The target is an AMP-dependent synthetase/ligase domain-containing protein from Actinomycetota, possibly just one domain of it.

Target sequence: MNDERRSMNVASIIEGHPPAATALISRGVITTYGELTAQVAALRGALNGLGIARGDRVALLCGNTLEFVVTYFACLGRGIVCVPLNPTAPAPELERELRVVSARAVVIAPSAVAGWTVSIARTCHHLLT

Starting minibinder sequence: SDIKILKKDELAEFKLDENNDLYLGLEFEEYEEDGKIKYAVYYELIYKKNGKILFKILLNAKFFDSKDEAKKSAKKELKELKKKYGKNFYEEIN

Computed backbone of the complex, before any changes:
């Protein structure tokens, strides 16, 4: 691959493309490289404002989606550890995994959260002060 | 423990980034755990596009056995959010 494109998009690929070009399609929604860059920067700023710092963990309960890519690159720029989890696992298993990870935040897709919001929230560390 | 969500109310939503539809939300949730009614007050980050939620990041939660205590906590959190984020707010960090 000559243009550094990959299935998971790396930071160098984001920076090297025209802003209006399509970067990815997730759930039928087109995201351009300009949009992706802005989304990553905004999330990185929000994580910083919340005190999520280098070495902290963020759980990804979403599969390989837009939220995965945005969170991955936002964390990469701040040394935050992304921990992918299986969004289809039973709730007791997810709760155990989240406790082991000691995640500061959990990234969830809307379709993955029905009925589990309280269980997931219990395992997150307090983030706002 | 068995948890059943009974009611969920979005109390507030503040736009953090005008260009990316990033919001900080405050939620109030009534749930049942092992036959007992309980309450949660929590924050989340919400990305939207064209009015649809793209994804959420669940954040800090506080749990209560008392609805009145939960409401008191929610009012306190809402006051702090309005103080900190009462108008649109942009923060860009590399």

Nothing here rests on binding measurements; every structure and outcome is a computed prediction.

Design 1. By your best estimate, does p.Tyr31Phe + p.Phe55Ile + p.Leu58Tyr strengthen, weaken or preserve the starting binder's predicted hold on the target?

Result: Weakens it greatly, by this prediction. No reliable complex emerges, so the starting binder remains the working design. Its Tyr31 rests on target Val118, and Phe55 on target Glu67 and Val70. Leu58 pairs backbones with target Val106 and nestles among Ile108, Thr117 and Ile120, where tyrosine may be too bulky, though no mutation is tested alone.

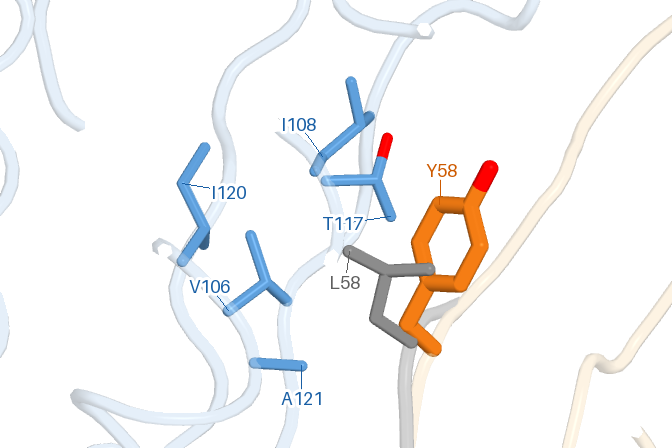
The binder's p.Leu58Tyr near target Val106, Ile108, Thr117 and Ile120, with the old side chain gray, the new one orange and target residues blue. Each close-up shows one of several predicted models, with close polar atoms joined by dashes; the text goes by what most predictions agree on, which may be fewer bonds.

Design 2. Does predicted binding survive p.Tyr47Phe + p.Phe55Leu intact?

Result: No, it weakens, and the binder cannot be placed with confidence. Binder Tyr47 lies against target Gln39, Leu43 and Val70 and hydrogen-bonds to the backbone of Gln39 and Leu43. Phenylalanine removes its hydroxyl, while leucine at 55 offers less surface than a ring. Either could matter, and neither is kept.

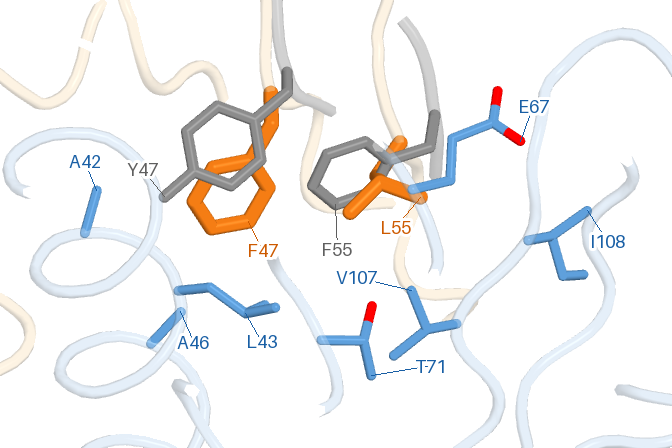
The binder's p.Tyr47Phe + p.Phe55Leu near target Ala42, Leu43, Glu67 and Thr71.

Design 3. Is binding preserved in the model of p.Leu22Met + p.Phe55Leu + p.Glu91Asp?

Result: No, predicted binding is sharply reduced, with no dependable pose, and the mutations are dropped. In the working design, Leu22 covers target Ala42, while Glu91 has no lasting target contact. Every design so far replaces binder Phe55, which makes its ring a suspect.

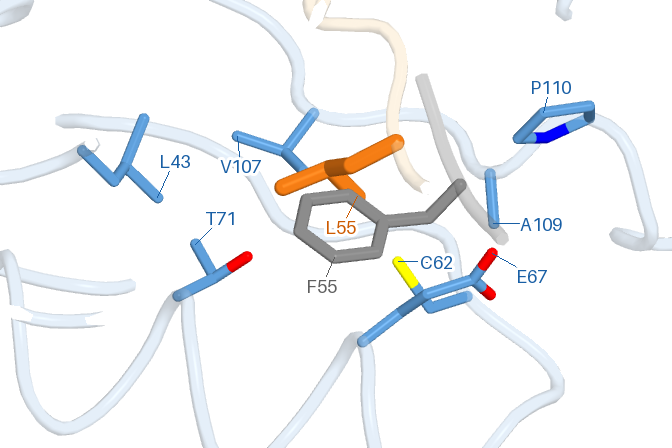
The binder's p.Phe55Leu near target Leu43, Glu67, Thr71 and Val107.

Design 4. Is the variant with p.Tyr47Phe alone predicted to bind less well than the working design?

Result: No, better binding is predicted, and this becomes the working design. Binder Phe47 gives up the hydrogen bonds and the contact with target Val70, stays on Gln39 and Leu43, and reaches Ala42. Binder Leu54 also gains target Leu66. The largely nonpolar site seems to prefer a plain ring. Design 2 differs from this one only by p.Phe55Leu, so that mutation accounts for its poorer showing.

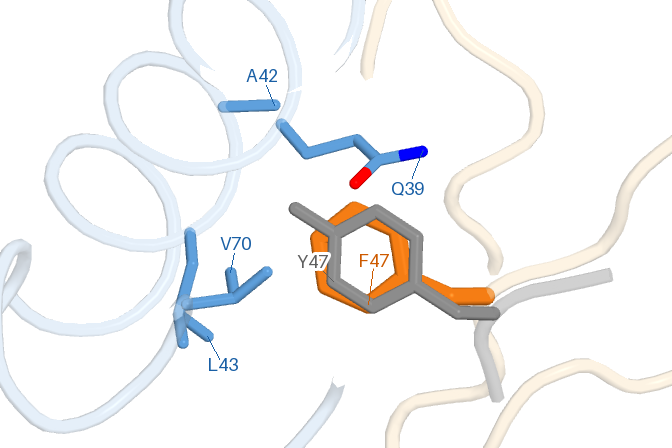
The binder's p.Tyr47Phe with target Gln39, Ala42, Leu43 and Val70.

Design 5. Would you estimate that p.Leu54Phe + p.Leu58Ser + p.Asn60Ser strengthens, weakens or preserves computed binding?

Result: Weakens it severely, by this estimate, leaving no convincing complex and nothing to keep. All three sit on the binder's fourth strand, where Leu54 touches target Leu66 and Asn60 touches target His125. Serine at 58 could still pair backbones, but would leave the hydrophobic surface of target Ile108 and Ile120 poorly covered. That is a plausible cause, although unproven.

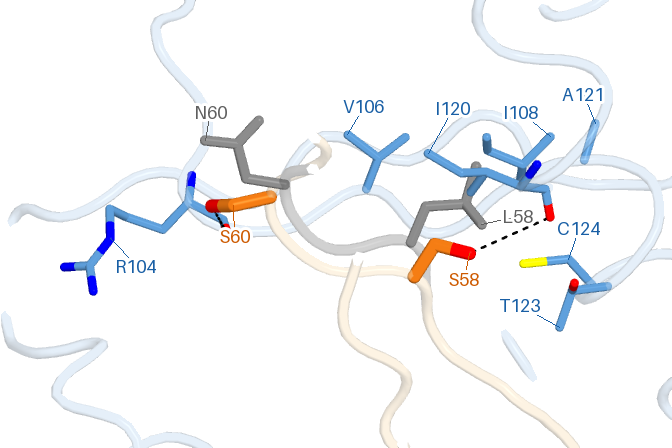
The binder's p.Leu58Ser + p.Asn60Ser near target Val106, Ile108, Ile120 and Cys124.

Design 6. Does modelled binding come through p.Asn20Val + p.Tyr43Gln intact?

Result: No, it weakens drastically, and the working design stands. The pose is too uncertain to read. Binder Asn20, in a loop, lies on target Ala38 and Ala42 and hydrogen-bonds to the backbone of Ala38, which a valine side chain cannot do. Binder Tyr43 has no regular target contact, but could affect the fold.

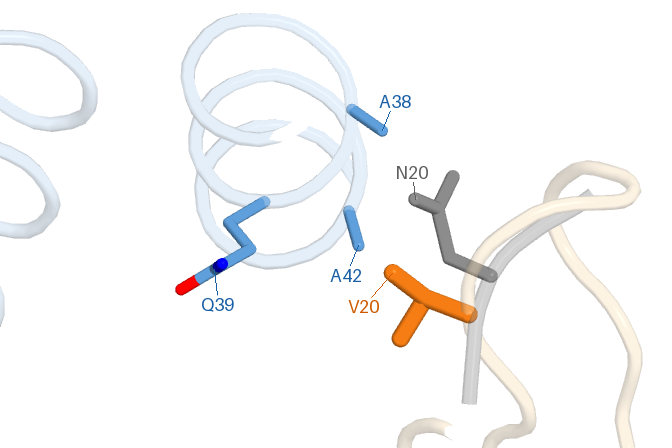
The binder's p.Asn20Val with target Ala38, Gln39 and Ala42.

Design 7. Is predicted binding preserved in the p.Glu29Gln + p.Tyr43Ser variant?

Result: Preserved and improved, so both mutations join the working design. Binder Glu29 grazes target Thr117 and Val118, the uncharged Gln29 grazes only Val118, and binder position 43 still makes no stable contact. These contacts do not explain the gain. Since Tyr43 is replaceable, suspicion in design 6 shifts toward p.Asn20Val, though glutamine and serine may behave differently.

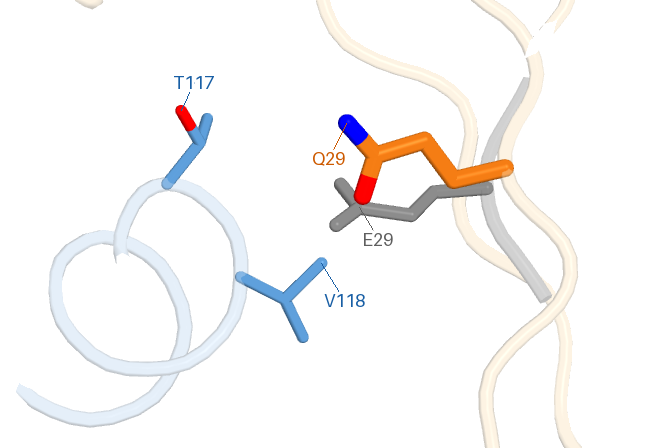
The binder's p.Glu29Gln with target Thr117 and Val118.

Design 8. Should p.Phe63Tyr be expected to bind less well than the working design?

Result: Yes, weaker binding is expected, and Phe63 stays. This binder ring sits on a target helix, against Val118, Ala121 and Arg122. Tyrosine adds hydrogen bonds to the backbone of Val118 and Arg122 but loses Ala121, and binder Phe47 slips off target Ala42. As at position 47, close nonpolar packing seems worth more than a hydroxyl's hydrogen bonds.

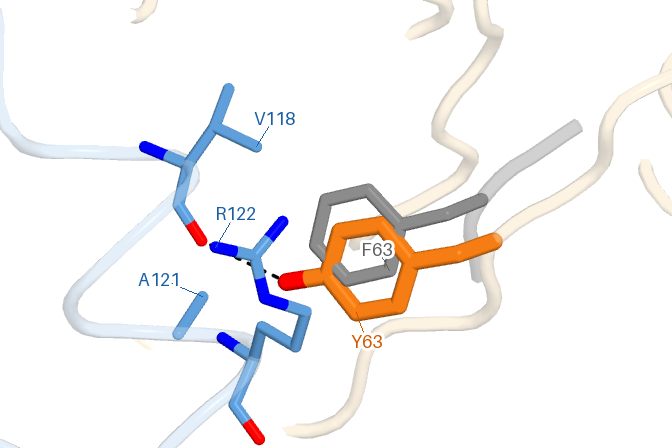
The binder's p.Phe63Tyr with target Val118, Ala121 and Arg122.

Design 9. What is your best prediction for p.Phe47Asn + p.Leu59Phe: stronger, weaker or unchanged binding?

Result: Much weaker, by this prediction, with no trustworthy pose, and the pair is discarded. Small, polar asparagine replaces the binder ring that covers target Gln39, Ala42 and Leu43, probably sacrificing hydrophobic contact. Binder position 59, which meets target Leu50, grows at the same time, so the effects are entangled.

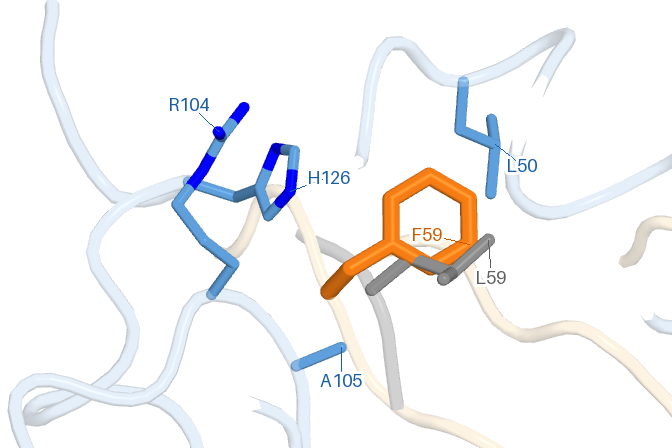
The binder's p.Leu59Phe near target Leu50, Arg104, Ala105 and His126.

Design 10. Does computed binding survive p.Ile5Val + p.Leu59Phe + p.Asn60Lys intact?

Result: Yes, and it improves, making this the working design. Binder Val5 settles on target Ala114, which isoleucine only skimmed. Phe59 keeps target Leu50, and Lys60 brushes target Leu127 and Thr129. The binder's fourth strand now engages the target's C-terminal end: Leu58 meets Leu127, Ala61 pairs backbones with Leu127, and Phe63 reaches Leu128. Those additions may explain the shared gain. Phe59 is tolerated here, pointing to p.Phe47Asn in design 9.

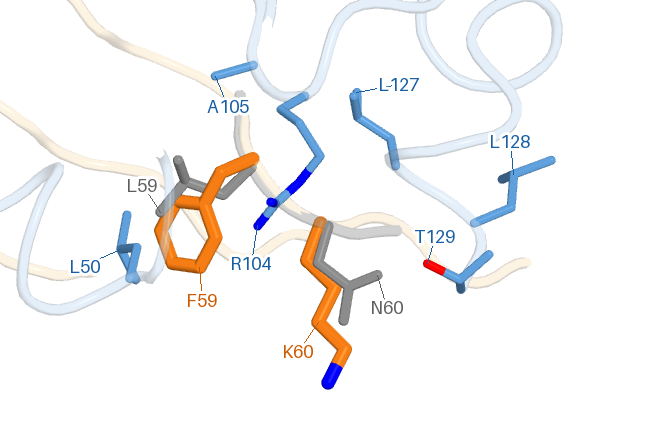
The binder's p.Leu59Phe + p.Asn60Lys with target Leu50, Leu127, Leu128 and Thr129.

Design 11. Does the p.Lys8Gln + p.Asn19Lys + p.Ile53Val variant preserve predicted binding?

Result: No, it is greatly reduced, and none is kept. Binder position 8 loses a faint contact with target Ala114, position 19 stays clear, and Val53 sits closer to target Pro110. Despite small gains elsewhere, binder Leu58 leaves target Ala121 and Leu127 for Thr117, and binder Asp17 leaves target Ala42. The shift at Leu58 may contribute, but the contacts do not reveal which mutation causes it.

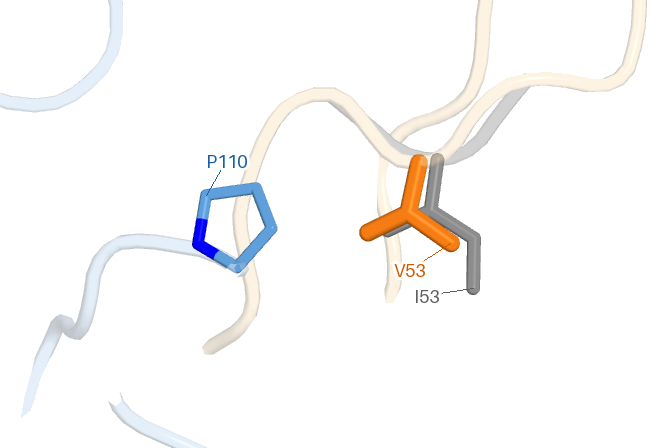
The binder's p.Ile53Val with target Pro110.

Design 12. Would one anticipate poorer predicted binding from p.Tyr85Lys than from the working design?

Result: No, comparable binding is predicted, and the working design is unchanged. Tyr85, on the binder's helix, only skims target Gly49 and Leu50, and lysine makes no persistent contact. Binder Asp17 again loses target Ala42, so neither that contact nor the ring at 85 appears essential.

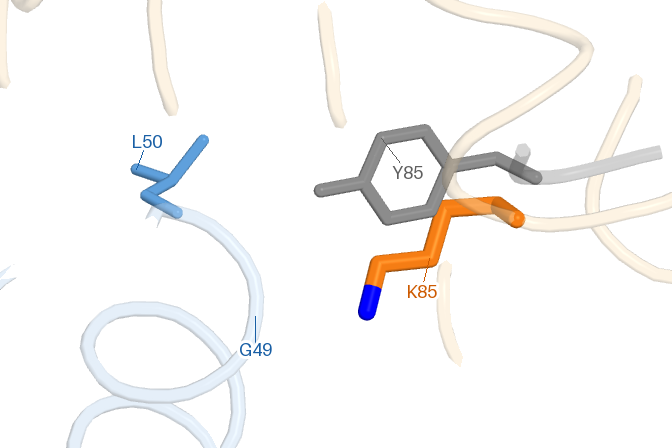
The binder's p.Tyr85Lys with target Gly49 and Leu50.

Design 13. In your estimation, does p.Ala61Pro strengthen, weaken or preserve modelled binding?

Result: Weakens it, by this estimate, so Ala61 stays. Proline has no backbone amide hydrogen and fits poorly in strands, which probably explains why pairing with target Leu127 disappears. Pro61 touches target Cys124 instead, and binder Phe59 gains target Ile52 and Ala105. However, binder Val5, Tyr42 and Leu58 lose target Ala114, Thr117 and Ala121, respectively.

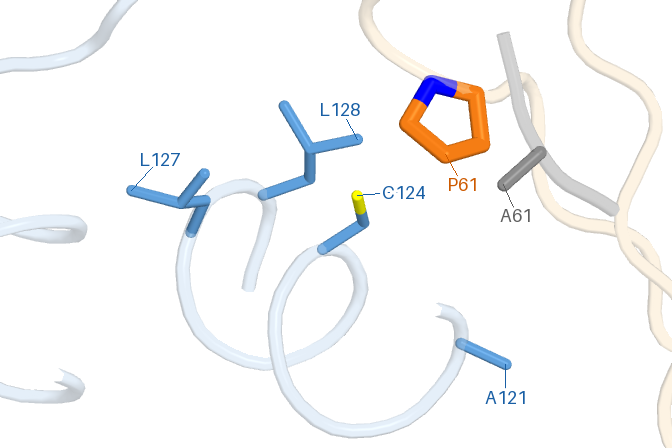
The binder's p.Ala61Pro with target Ala121, Cys124, Leu127 and Leu128.

Design 14. Does predicted binding remain intact with p.Lys60Asn?

Result: No, it weakens greatly, and Lys60 is retained. The restored asparagine rests on target Leu128, whereas lysine only brushes Leu127 and Thr129. Yet binder Leu58 loses target Ala121 and Leu127, and Asp17 loses target Ala42. This single reversion shows that Lys60 matters in the current background. It may help position the target's C-terminal end, since its own light contacts hardly explain so large an effect.

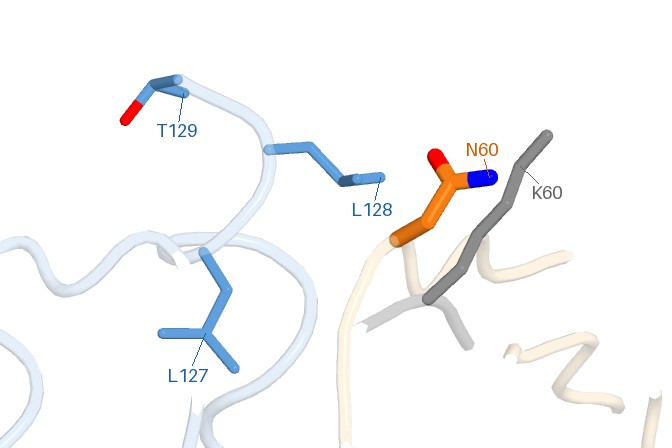
The binder's p.Lys60Asn with target Leu127, Leu128 and Thr129.

Design 15. Is modelled binding preserved in the p.Leu22Val + p.Leu24Gln + p.Tyr85Phe variant?

Result: No, it falls steeply, and the set is dropped. Binder Val22 still covers target Ala42, but Gln24 and Phe85 lose their predecessors' light contacts around target Leu50. Binder Tyr42 gains target Ala121 as Leu58 loses it, and binder Leu45 leaves target Leu50. Because position 85 tolerates lysine, the smaller or more polar residues on the second strand are likelier causes, perhaps by loosening the hydrophobic face.

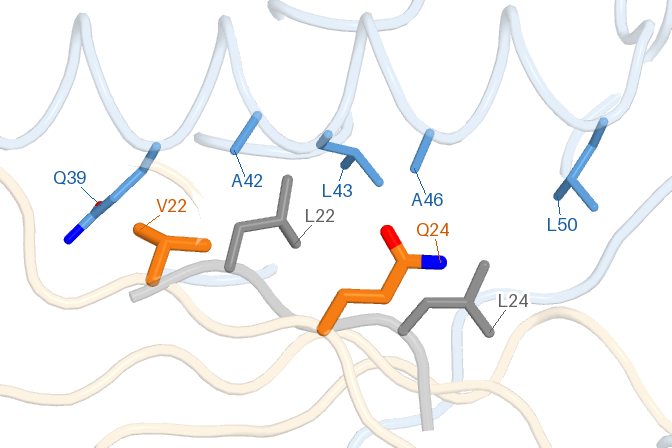
The binder's p.Leu22Val + p.Leu24Gln with target Ala42, Leu43, Ala46 and Leu50.

Design 16. Is p.Leu54Asp + p.Phe59Pro expected to bind less well than the working design?

Result: Yes, far weaker binding is expected, with no credible complex, so both are set aside. Binder Leu54 hydrogen-bonds through its backbone to target Arg27 and rests on Val29 and Leu66, nonpolar neighbours ill suited to aspartate's charge. Proline removes the ring on target Leu50 and may distort the pairing strand. Either could suffice.

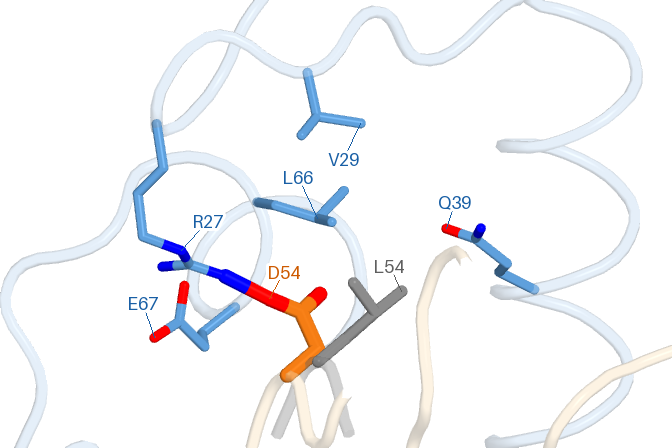
The binder's p.Leu54Asp near target Arg27, Val29, Leu66 and Glu67.

Design 17. By your best estimate, is computed binding strengthened, weakened or preserved by p.Lys60Leu + p.Phe63Met + p.Lys84His?

Result: Greatly weakened, by this prediction, and none is adopted. Binder Met63 keeps target Arg122 but loses Val118, Ala121 and Leu128, and binder Leu60 only grazes Leu128. His84 preserves the hydrogen bond to target Gly49 and adds packing there. Binder Ala61 gains target Ala121, but both it and Leu58 lose Leu127. Other replacements at 60 and 63 also fare poorly, so both are suspects.

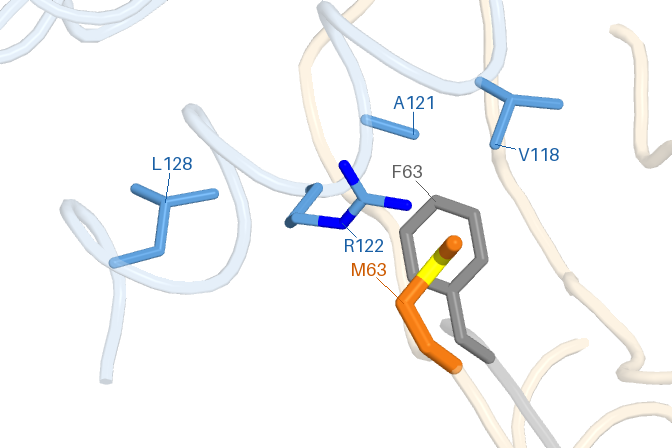
The binder's p.Phe63Met with target Val118, Ala121, Arg122 and Leu128.

The best overall is design 10, carrying p.Ile5Val + p.Glu29Gln + p.Tyr43Ser + p.Tyr47Phe + p.Leu59Phe + p.Asn60Lys. It is predicted to bind far better than the starting binder, with a confidently modelled interface.

Final sequence: SDIKVLKKDELAEFKLDENNDLYLGLEFQEYEEDGKIKYAVYSELIFKKNGKILFKILFKAKFFDSKDEAKKSAKKELKELKKKYGKNFYEEIN

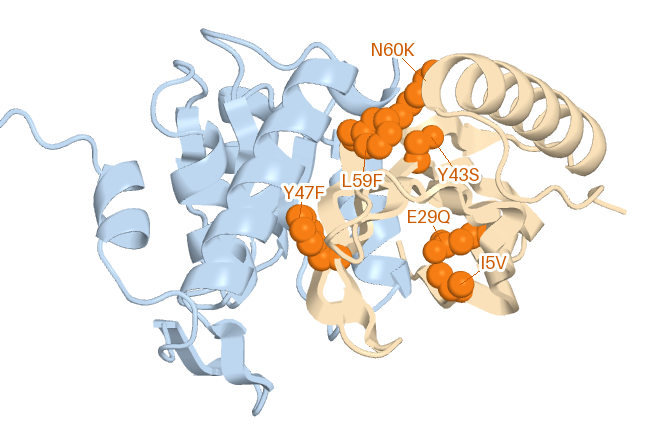
The whole final complex, with the target pale blue, the binder pale orange and side chains that differ from the start as orange spheres.

The predictions favor a binder strand that pairs with the target's backbone, through Lys56 to target Ile108, Leu58 to Val106 and Ala61 to Leu127. Around it they favor nonpolar side chains, especially phenylalanine at binder position 47 for target Gln39 and Leu43, at 55 for Leu66, Glu67 and Val70, and at 63 for Val118, Ala121, Arg122 and Leu128. Lysine is preferred at 60. With less direct evidence, they favor keeping binder Leu22, Leu24, Leu54 and Leu58, along with Asn20 for its hydrogen bond to target Ala38. Binder position 59 accepts leucine or phenylalanine, and 43 and 85 allow some freedom.

They disfavor hydroxyls on the rings at 47 and 63, a smaller side chain at 55, proline in the pairing strand and, more tentatively, polar or charged replacements on the hydrophobic face.